# Side-chain changes in a minibinder against a PilN domain-containing protein

A tryptophan on a target helix, beside a strand tyrosine and a run of leucines, marked the binding site on this PilN domain-containing protein from *Kluyvera intermedia*. A 63-residue minibinder faced the site with its third and fourth helices and the loop between them. All structures and binding effects described here were computed, and none was measured.

Target sequence: MSQQLAERVQQRNAQRLQSAQLRQRQAGRQKTQAWSSRLTQLAEKLPAPAWLTALSYRDGVLSLTGTLTQFSAFSILDEGFASVADFLSGQAEKIQRDSEGLWLFEYQLREDVGYETP

Starting binder sequence: MTIEEIKKIIYEGDEDLLEKLKEYFGSSENIYEAIIKFVESGLDVVELAEEIIKFYKKLEEKQ

Predicted complex (target, then binder):
Amino acid sequence: MSQQLAERVQQRNAQRLQSAQLRQRQAGRQKTQAWSSRLTQLAEKLPAPAWLTALSYRDGVLSLTGTLTQFSAFSILDEGFASVADFLSGQAEKIQRDSEGLWLFEYQLREDVGYETP
Amino acid sequence: MTIEEIKKIIYEGDEDLLEKLKEYFGSSENIYEAIIKFVESGLDVVELAEEIIKFYKKLEEKQ
């Protein structure tokens, strides 16, 4: 009798753990799907002379590191990234010429926290 | 979380996905470091890796 009860409690606890794991995975997938739209827009706005070499996301700031084959493409990038949803206006932290003649850039986009609150 | 742990998670989710990442990023570990940061913010590793590949394919099409 007590052994049967213990088995049912174990089965219920295993079910609860499985359900919690599924909810956590689903939340992570939904959060990642929101980034699908953001990354798609970033790719559409990045001009052809630009290429990204690194991405970093920390504390609500998306940092993009890359290269430009011509400096004039930076203003196109800056204007394009201003239109990406879910971010405040971005800014360049660095732009400089490297030893190979390319323009290195680091650009930051701050996530719009107020947009996600309501 | 370590780069080796992220590679293992990606491999176990989709072996072809890890090979695609190597194709686009070579031996650079920057992409795995980026994935770790996103995952620490609550994103799914395997789906994020897929979205990053889609992102870079779209960039490549502009060339």

Each variant was made from the running best, initially the starting design, and compared with it.

## Variant 1

With p.Asn30His + p.Glu47Tyr + p.Leu48Arg, predicted binding was much weaker. Binder Glu47 had rested against target Arg29, while binder Asn30 and Leu48 had only grazed the site. Tyrosine may have cost a favorable pairing of charges, but no reliable pose emerged to show this.

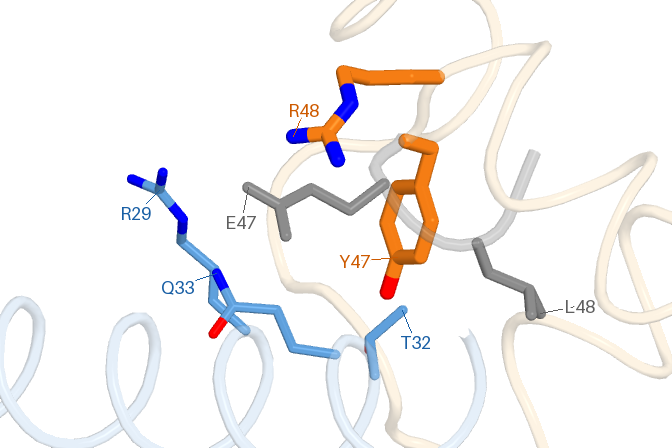
Changes p.Glu47Tyr + p.Leu48Arg overlaid on the earlier pose near target Arg29 and Thr32, with old side chains gray, new ones orange and target residues blue. Here and below, any dashes link polar atoms that lie close in one sampled model; the description keeps to bonds found in a majority of the models.

## Variant 2

The single change p.Lys62Trp weakened the modelled interaction. The lysine had hydrogen-bonded to the backbone of target Ala43, Glu44 and Leu46. The variant could not be placed with confidence, though a rigid indole plausibly fitted this helix end poorly.

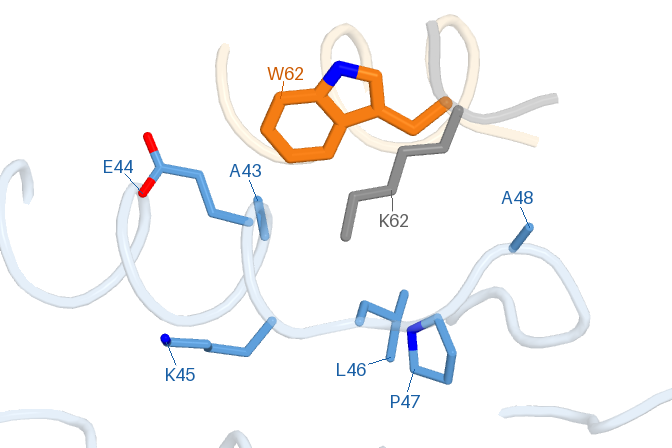
Change p.Lys62Trp beside target Ala43, Glu44 and Leu46.

## Variant 3

Predicted binding became far weaker with p.Ala34Trp + p.Tyr56Phe + p.Lys58Phe. Binder Ala34 had touched target Leu55, binder Lys58 had met target Ala43, and binder Tyr56 had skimmed the target strand. Aromatic bulk at 34 or 58 may have crowded the interface, but the new arrangement was uncertain.

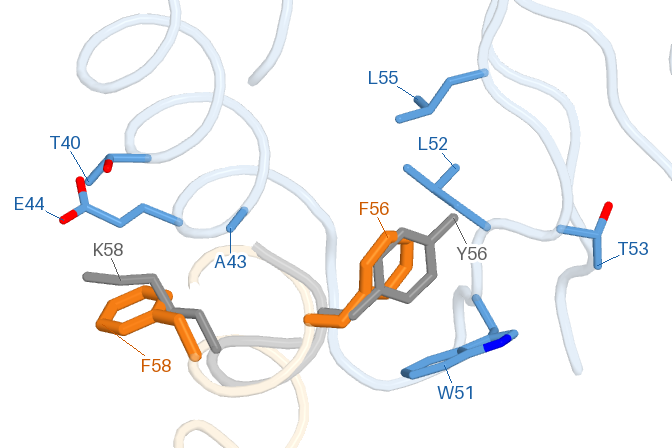
Changes p.Tyr56Phe + p.Lys58Phe on the earlier pose, near target Ala43, Glu44 and Leu55.

## Variant 4

The pair p.Glu23Lys + p.Val46Glu made the modelled interaction much weaker. Neither binder position, in helices 2 and 4 respectively, had kept steady contact with the target, so the contacts did not explain the result.

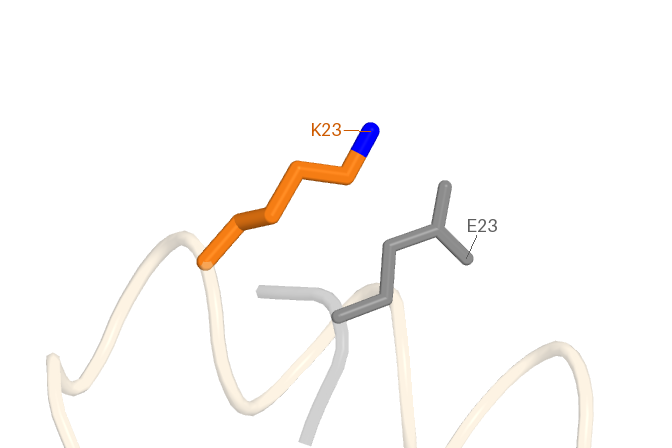
Change p.Glu23Lys on the earlier pose, with no target residue near enough to draw.

## Variant 5

For p.Ala34Gly + p.Leu59Phe + p.Lys62Ile, predicted binding was far weaker. Binder Leu59 had nestled among target Ala43, Leu46 and Leu52. Phenylalanine may have been too large there, and glycine may have loosened helix 3, but no dependable structure supported either idea.

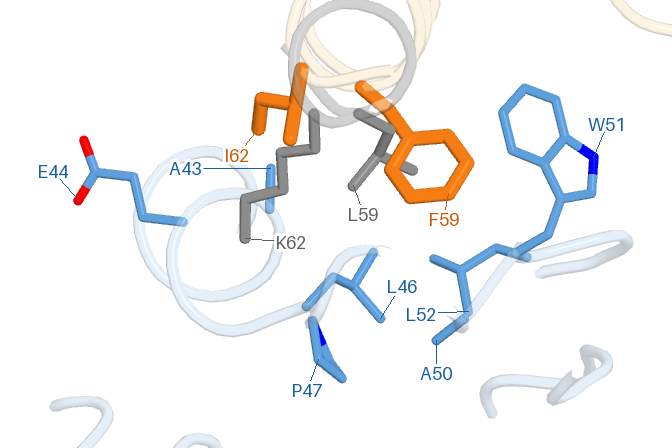
Changes p.Leu59Phe + p.Lys62Ile with target Ala43, Leu46 and Leu52.

## Variant 6

Combining p.Ala34Met + p.Lys62Glu greatly weakened the modelled interaction and left the pose unresolved. The target backbone carbonyls that had accepted hydrogen bonds from binder Lys62 would probably disfavor a carboxylate. The effect of methionine near target Leu55 could not be separated out.

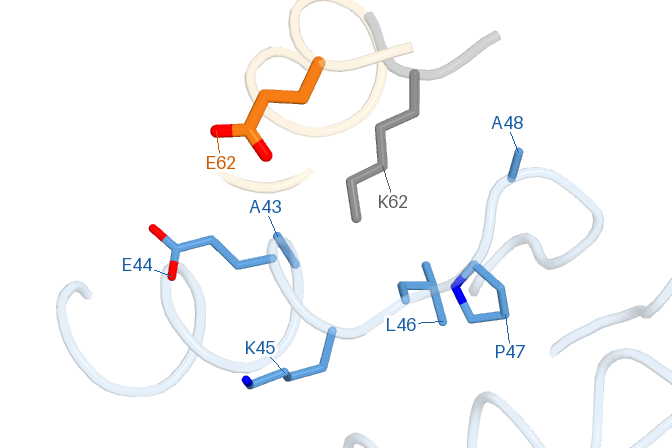
Change p.Lys62Glu beside target Ala43, Glu44 and Leu46.

## Variant 7

After p.Phe38Pro + p.Phe55Met + p.Tyr56Arg, predicted binding was much weaker. Binder Phe38 had lain against target Trp35 and Tyr57, and binder Phe55 had covered target Leu39, Leu42, Ala43, Leu52 and Leu55. No trustworthy pose remained. Removing both rings probably stripped much of the hydrophobic core from the interface, and proline could also have distorted helix 3.

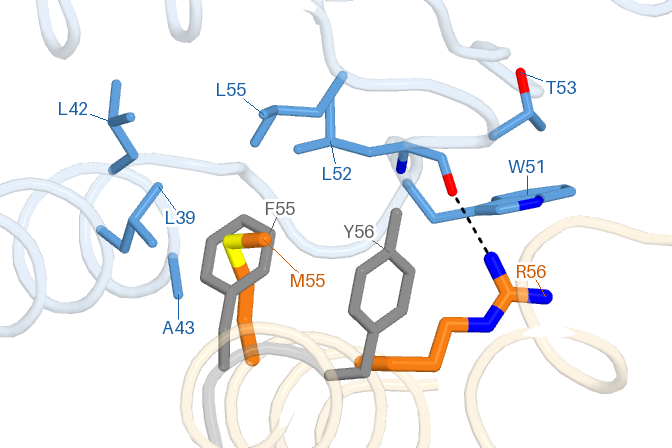
Changes p.Phe55Met + p.Tyr56Arg near target Leu39, Leu52 and Leu55.

## Variant 8

The modelled interaction got weaker with p.Leu59Trp. Although the new contacts were uncertain, this isolated change suggested that the patch formed by target Ala43, Leu46 and Leu52 suited a branched aliphatic side chain better than a broad ring system.

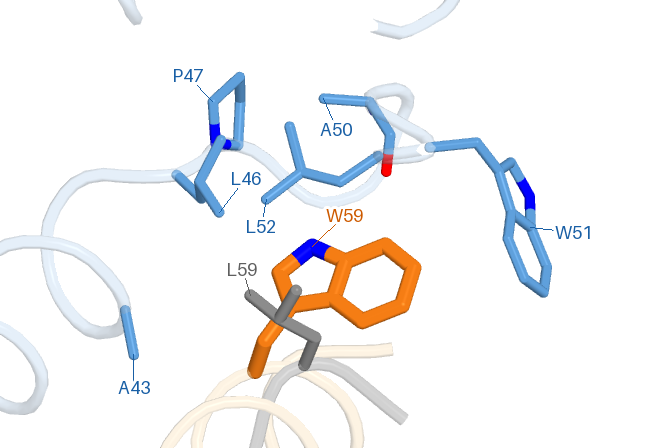
Change p.Leu59Trp among target Ala43, Leu46 and Leu52.

## Variant 9

On its own, p.Asp44Pro made predicted binding far weaker. In the binder loop, Asp44 had leaned on target Arg29 and hydrogen-bonded through its backbone to target Thr32. Proline lacks both the charge and the amide hydrogen, and it constrains the backbone. Any of these could have mattered, as the model settled on no clear pose.

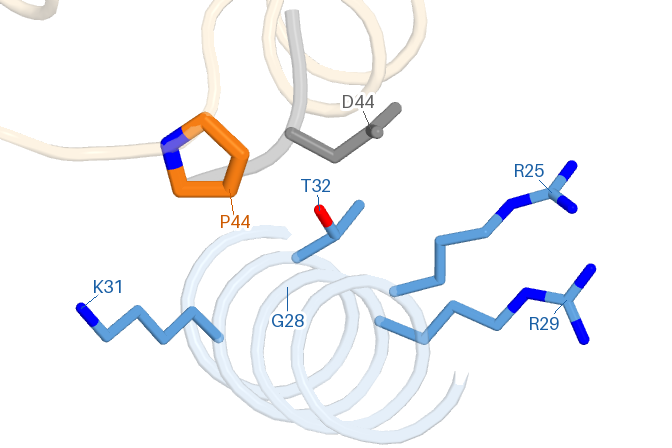
Change p.Asp44Pro near target Gly28, Arg29 and Thr32.

## Variant 10

A much weaker modelled interaction followed p.Gly42Ser + p.Glu60Tyr + p.Lys62Glu. Binder Gly42 and Glu60 had been marginal to the interface. Glutamate at 62 may again have been unwelcome near target carbonyls, or the loop may have needed glycine's flexibility; the pose was too uncertain to tell.

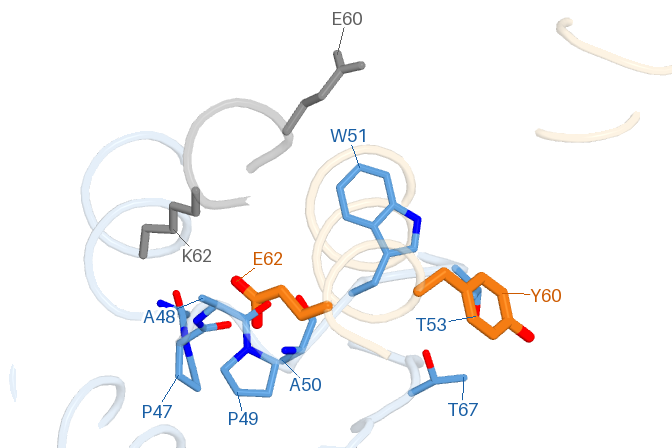
Changes p.Glu60Tyr + p.Lys62Glu overlaid on the earlier pose near target Leu46, Ala48 and Trp51.

## Variant 11

With p.Asp44Asn + p.Phe55Trp + p.Lys58Arg, predicted binding was far weaker. Asparagine removed a negative charge beside target Arg29, and tryptophan may have overfilled the leucine-rich surface that had held binder Phe55. Without a credible complex, no single cause could be assigned.

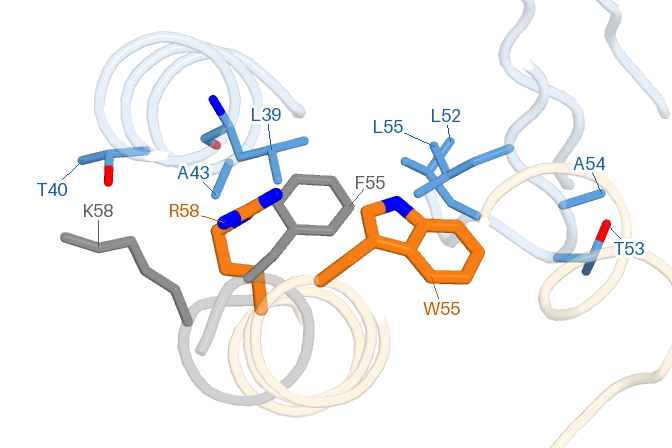
Changes p.Phe55Trp + p.Lys58Arg on the earlier pose, with target Leu39, Thr40 and Ala43.

## Variant 12

With p.Lys37Asn, predicted binding was stronger. Lys37, in binder helix 3, had held a positive charge close to target Arg58. Asparagine instead lay against target Tyr57 and Arg58 and hydrogen-bonded to the Tyr57 backbone, while binder Lys58 gained a hydrogen bond to target Thr40. Relief of repulsion and the new bonds probably contributed. This variant became the running best.

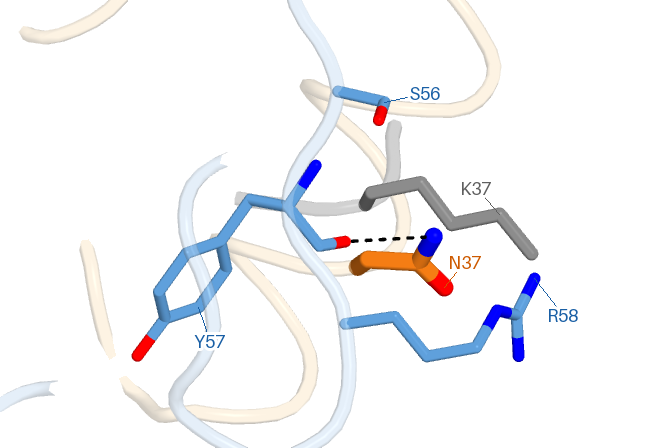
Change p.Lys37Asn beside target Ser56, Tyr57 and Arg58.

## Variant 13

The set p.Ala34Lys + p.Glu47Phe + p.Gln63Asn weakened the modelled interaction sharply. In the running best, binder Glu47 formed a salt bridge with target Arg29, and binder Gln63 hydrogen-bonded to the backbone of target Ala50. Phenylalanine could not keep that bridge, and the shorter asparagine may have fallen out of reach, though the new geometry was undetermined.

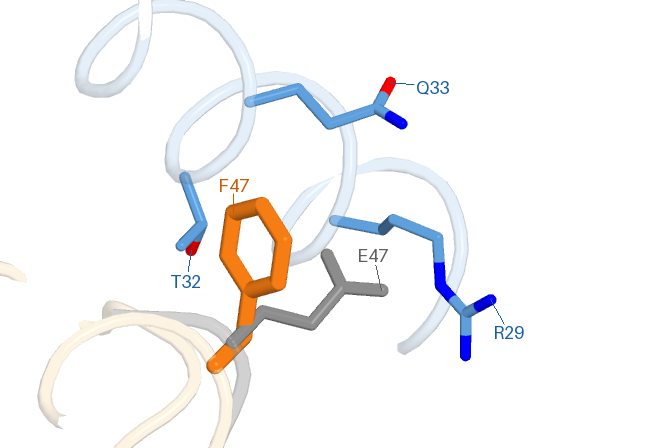
Change p.Glu47Phe near target Arg29, Thr32 and Gln33.

## Variant 14

Predicted binding was much weaker after p.Leu48Lys. Binder Leu48 had merely brushed target Thr32, so its contacts offered little explanation. The leucine may have supported the binder's own packing, which would also fit the result when arginine replaced it in variant 1.

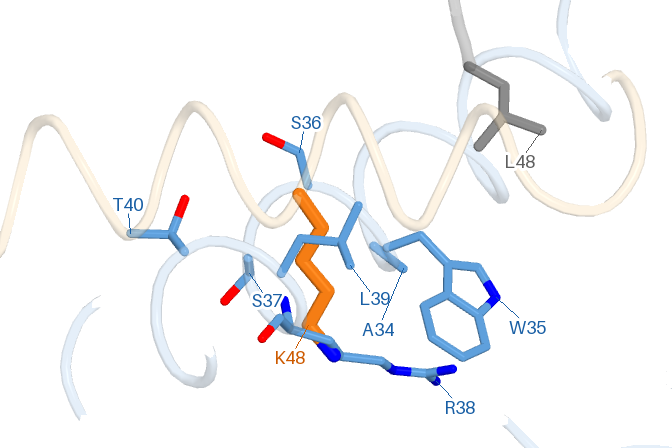
Change p.Leu48Lys overlaid on the earlier pose near target Trp35, Ser36 and Leu39.

## Variant 15

Together, p.Phe38Trp + p.Gly42Lys + p.Glu51Leu gave a far weaker modelled interaction, with no convincing pose. Leucine could not reproduce the hydrogen bond from binder Glu51 to target Ser36. A larger ring against target Trp35 and Tyr57, or a new positive charge near target Lys31, may have added to the loss.

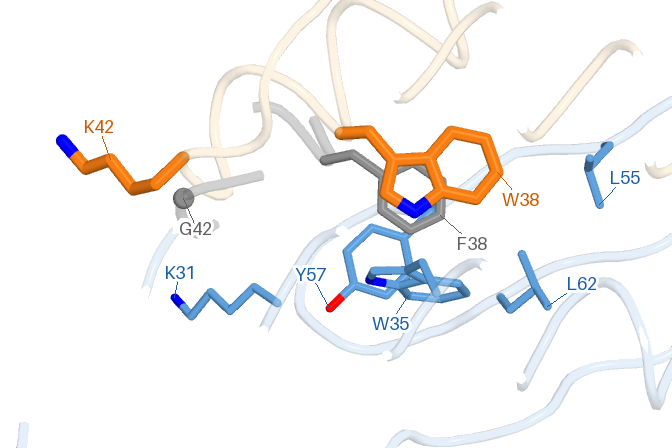
Changes p.Phe38Trp + p.Gly42Lys with target Lys31, Trp35 and Tyr57.

## Variant 16

Combining p.Ala34Gln + p.Asn37Gly + p.Lys62Gly made the modelled interaction much stronger. Where alanine had simply touched target Leu55, binder Gln34 lay along target Ala54 and Leu55 and hydrogen-bonded to the Leu55 backbone. Binder Phe38 gained contact with target Leu55 and Leu62, and binder Lys58 traded its hydrogen bond to target Thr40 for packing.

Both glycines gave up their predecessors' hydrogen bonds to the target backbone, so those bonds were dispensable in this setting. Glutamine's reach to the strand was a plausible source of the gain, but it was never tested alone. All three changes were carried forward.

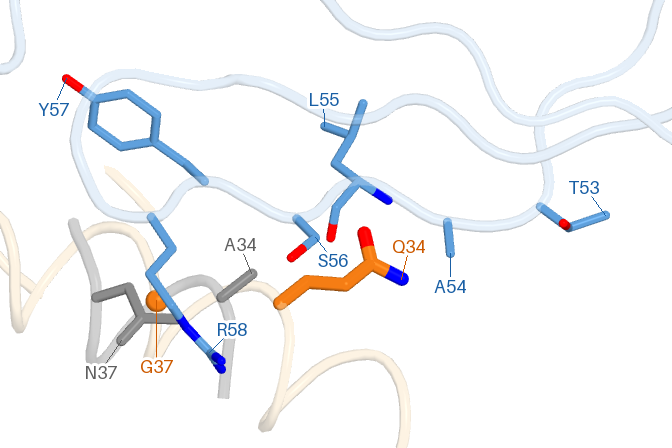
Changes p.Ala34Gln + p.Asn37Gly along target Ala54, Leu55 and Tyr57.

## Variant 17

For p.Ile9Leu + p.Gly37Ser, predicted binding was stronger. Glycine had scarcely reached target Tyr57, whereas binder Ser37 hydrogen-bonded to its backbone and rested against target Ser56. Binder Ser41 also gained a bond to that backbone, while binder Gln63 lost its bond to target Ala50. Position 9, in helix 1, had no steady target contact before or after, so serine seemed the likelier contributor. Both changes entered the running best.

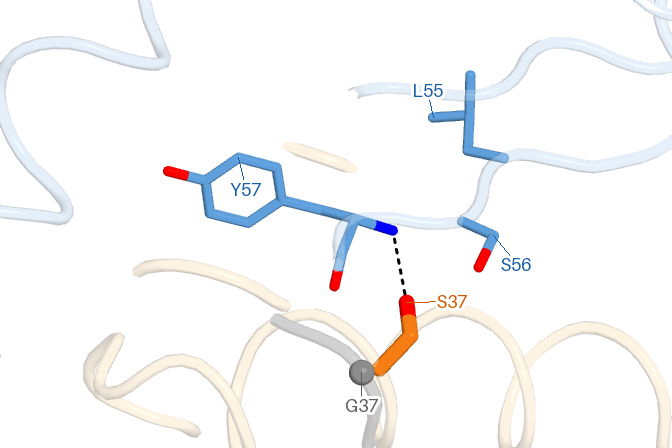
Change p.Gly37Ser beside target Leu55, Ser56 and Tyr57.

## Variant 18

The modelled interaction became far weaker with p.Glu47Ser + p.Leu59Tyr + p.Gln63Leu. Binder Glu47 had contacted target Arg29 and Thr32, and binder Gln63 had lain against target Ala48 and Trp51. No firm pose was obtained. The result fitted a poor tolerance for aromatic rings at binder position 59, though the other changes may have contributed.

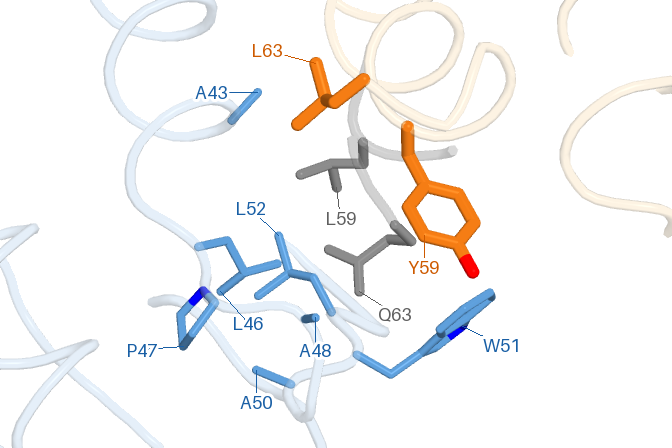
Changes p.Leu59Tyr + p.Gln63Leu on the earlier pose, near target Leu46, Trp51 and Leu52.

## The best design and the target's preferences

Variant 17 was best overall. It differed from the start by p.Ile9Leu + p.Ala34Gln + p.Lys37Ser + p.Lys62Gly, with much stronger predicted binding and a confidently modelled interface.

Final binder sequence: MTIEEIKKLIYEGDEDLLEKLKEYFGSSENIYEQIISFVESGLDVVELAEEIIKFYKKLEEGQ

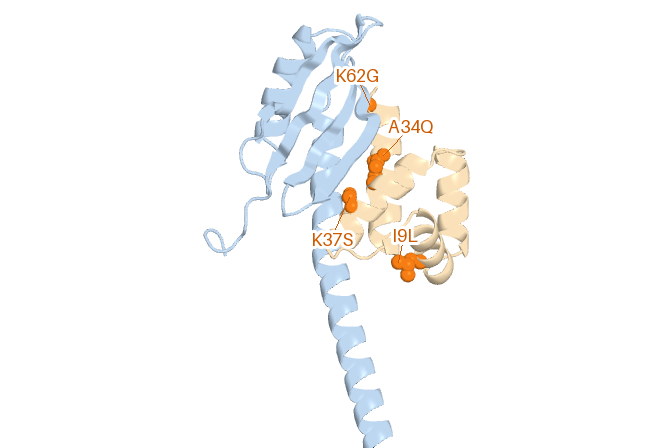
The final complex, with the target pale blue, the binder pale orange and side chains that differ from the start as orange spheres.

The predictions favored a hydrophobic center made of binder Phe38 against target Trp35 and Tyr57, with binder Phe55 and Leu59 on the leucine-rich surface around target Ala43. Along helix 3, they favored neutral polar side chains: binder Asn30, Gln34, Ser37 and Ser41 all hydrogen-bonded to the target strand backbone, at Thr53, Leu55 or Tyr57. At the rim, the best model kept binder Asp44 and Glu47 beside target Arg29, binder Glu51 bonded to target Ser36, and binder Lys58 in a salt bridge with target Glu44.

Among single binder changes, the predictions disfavored lysine at 37 or 48, proline at 44, and tryptophan at 59 or 62. They also argued against replacing either central phenylalanine or placing glutamate at 62, though less firmly, because those changes came only in combinations.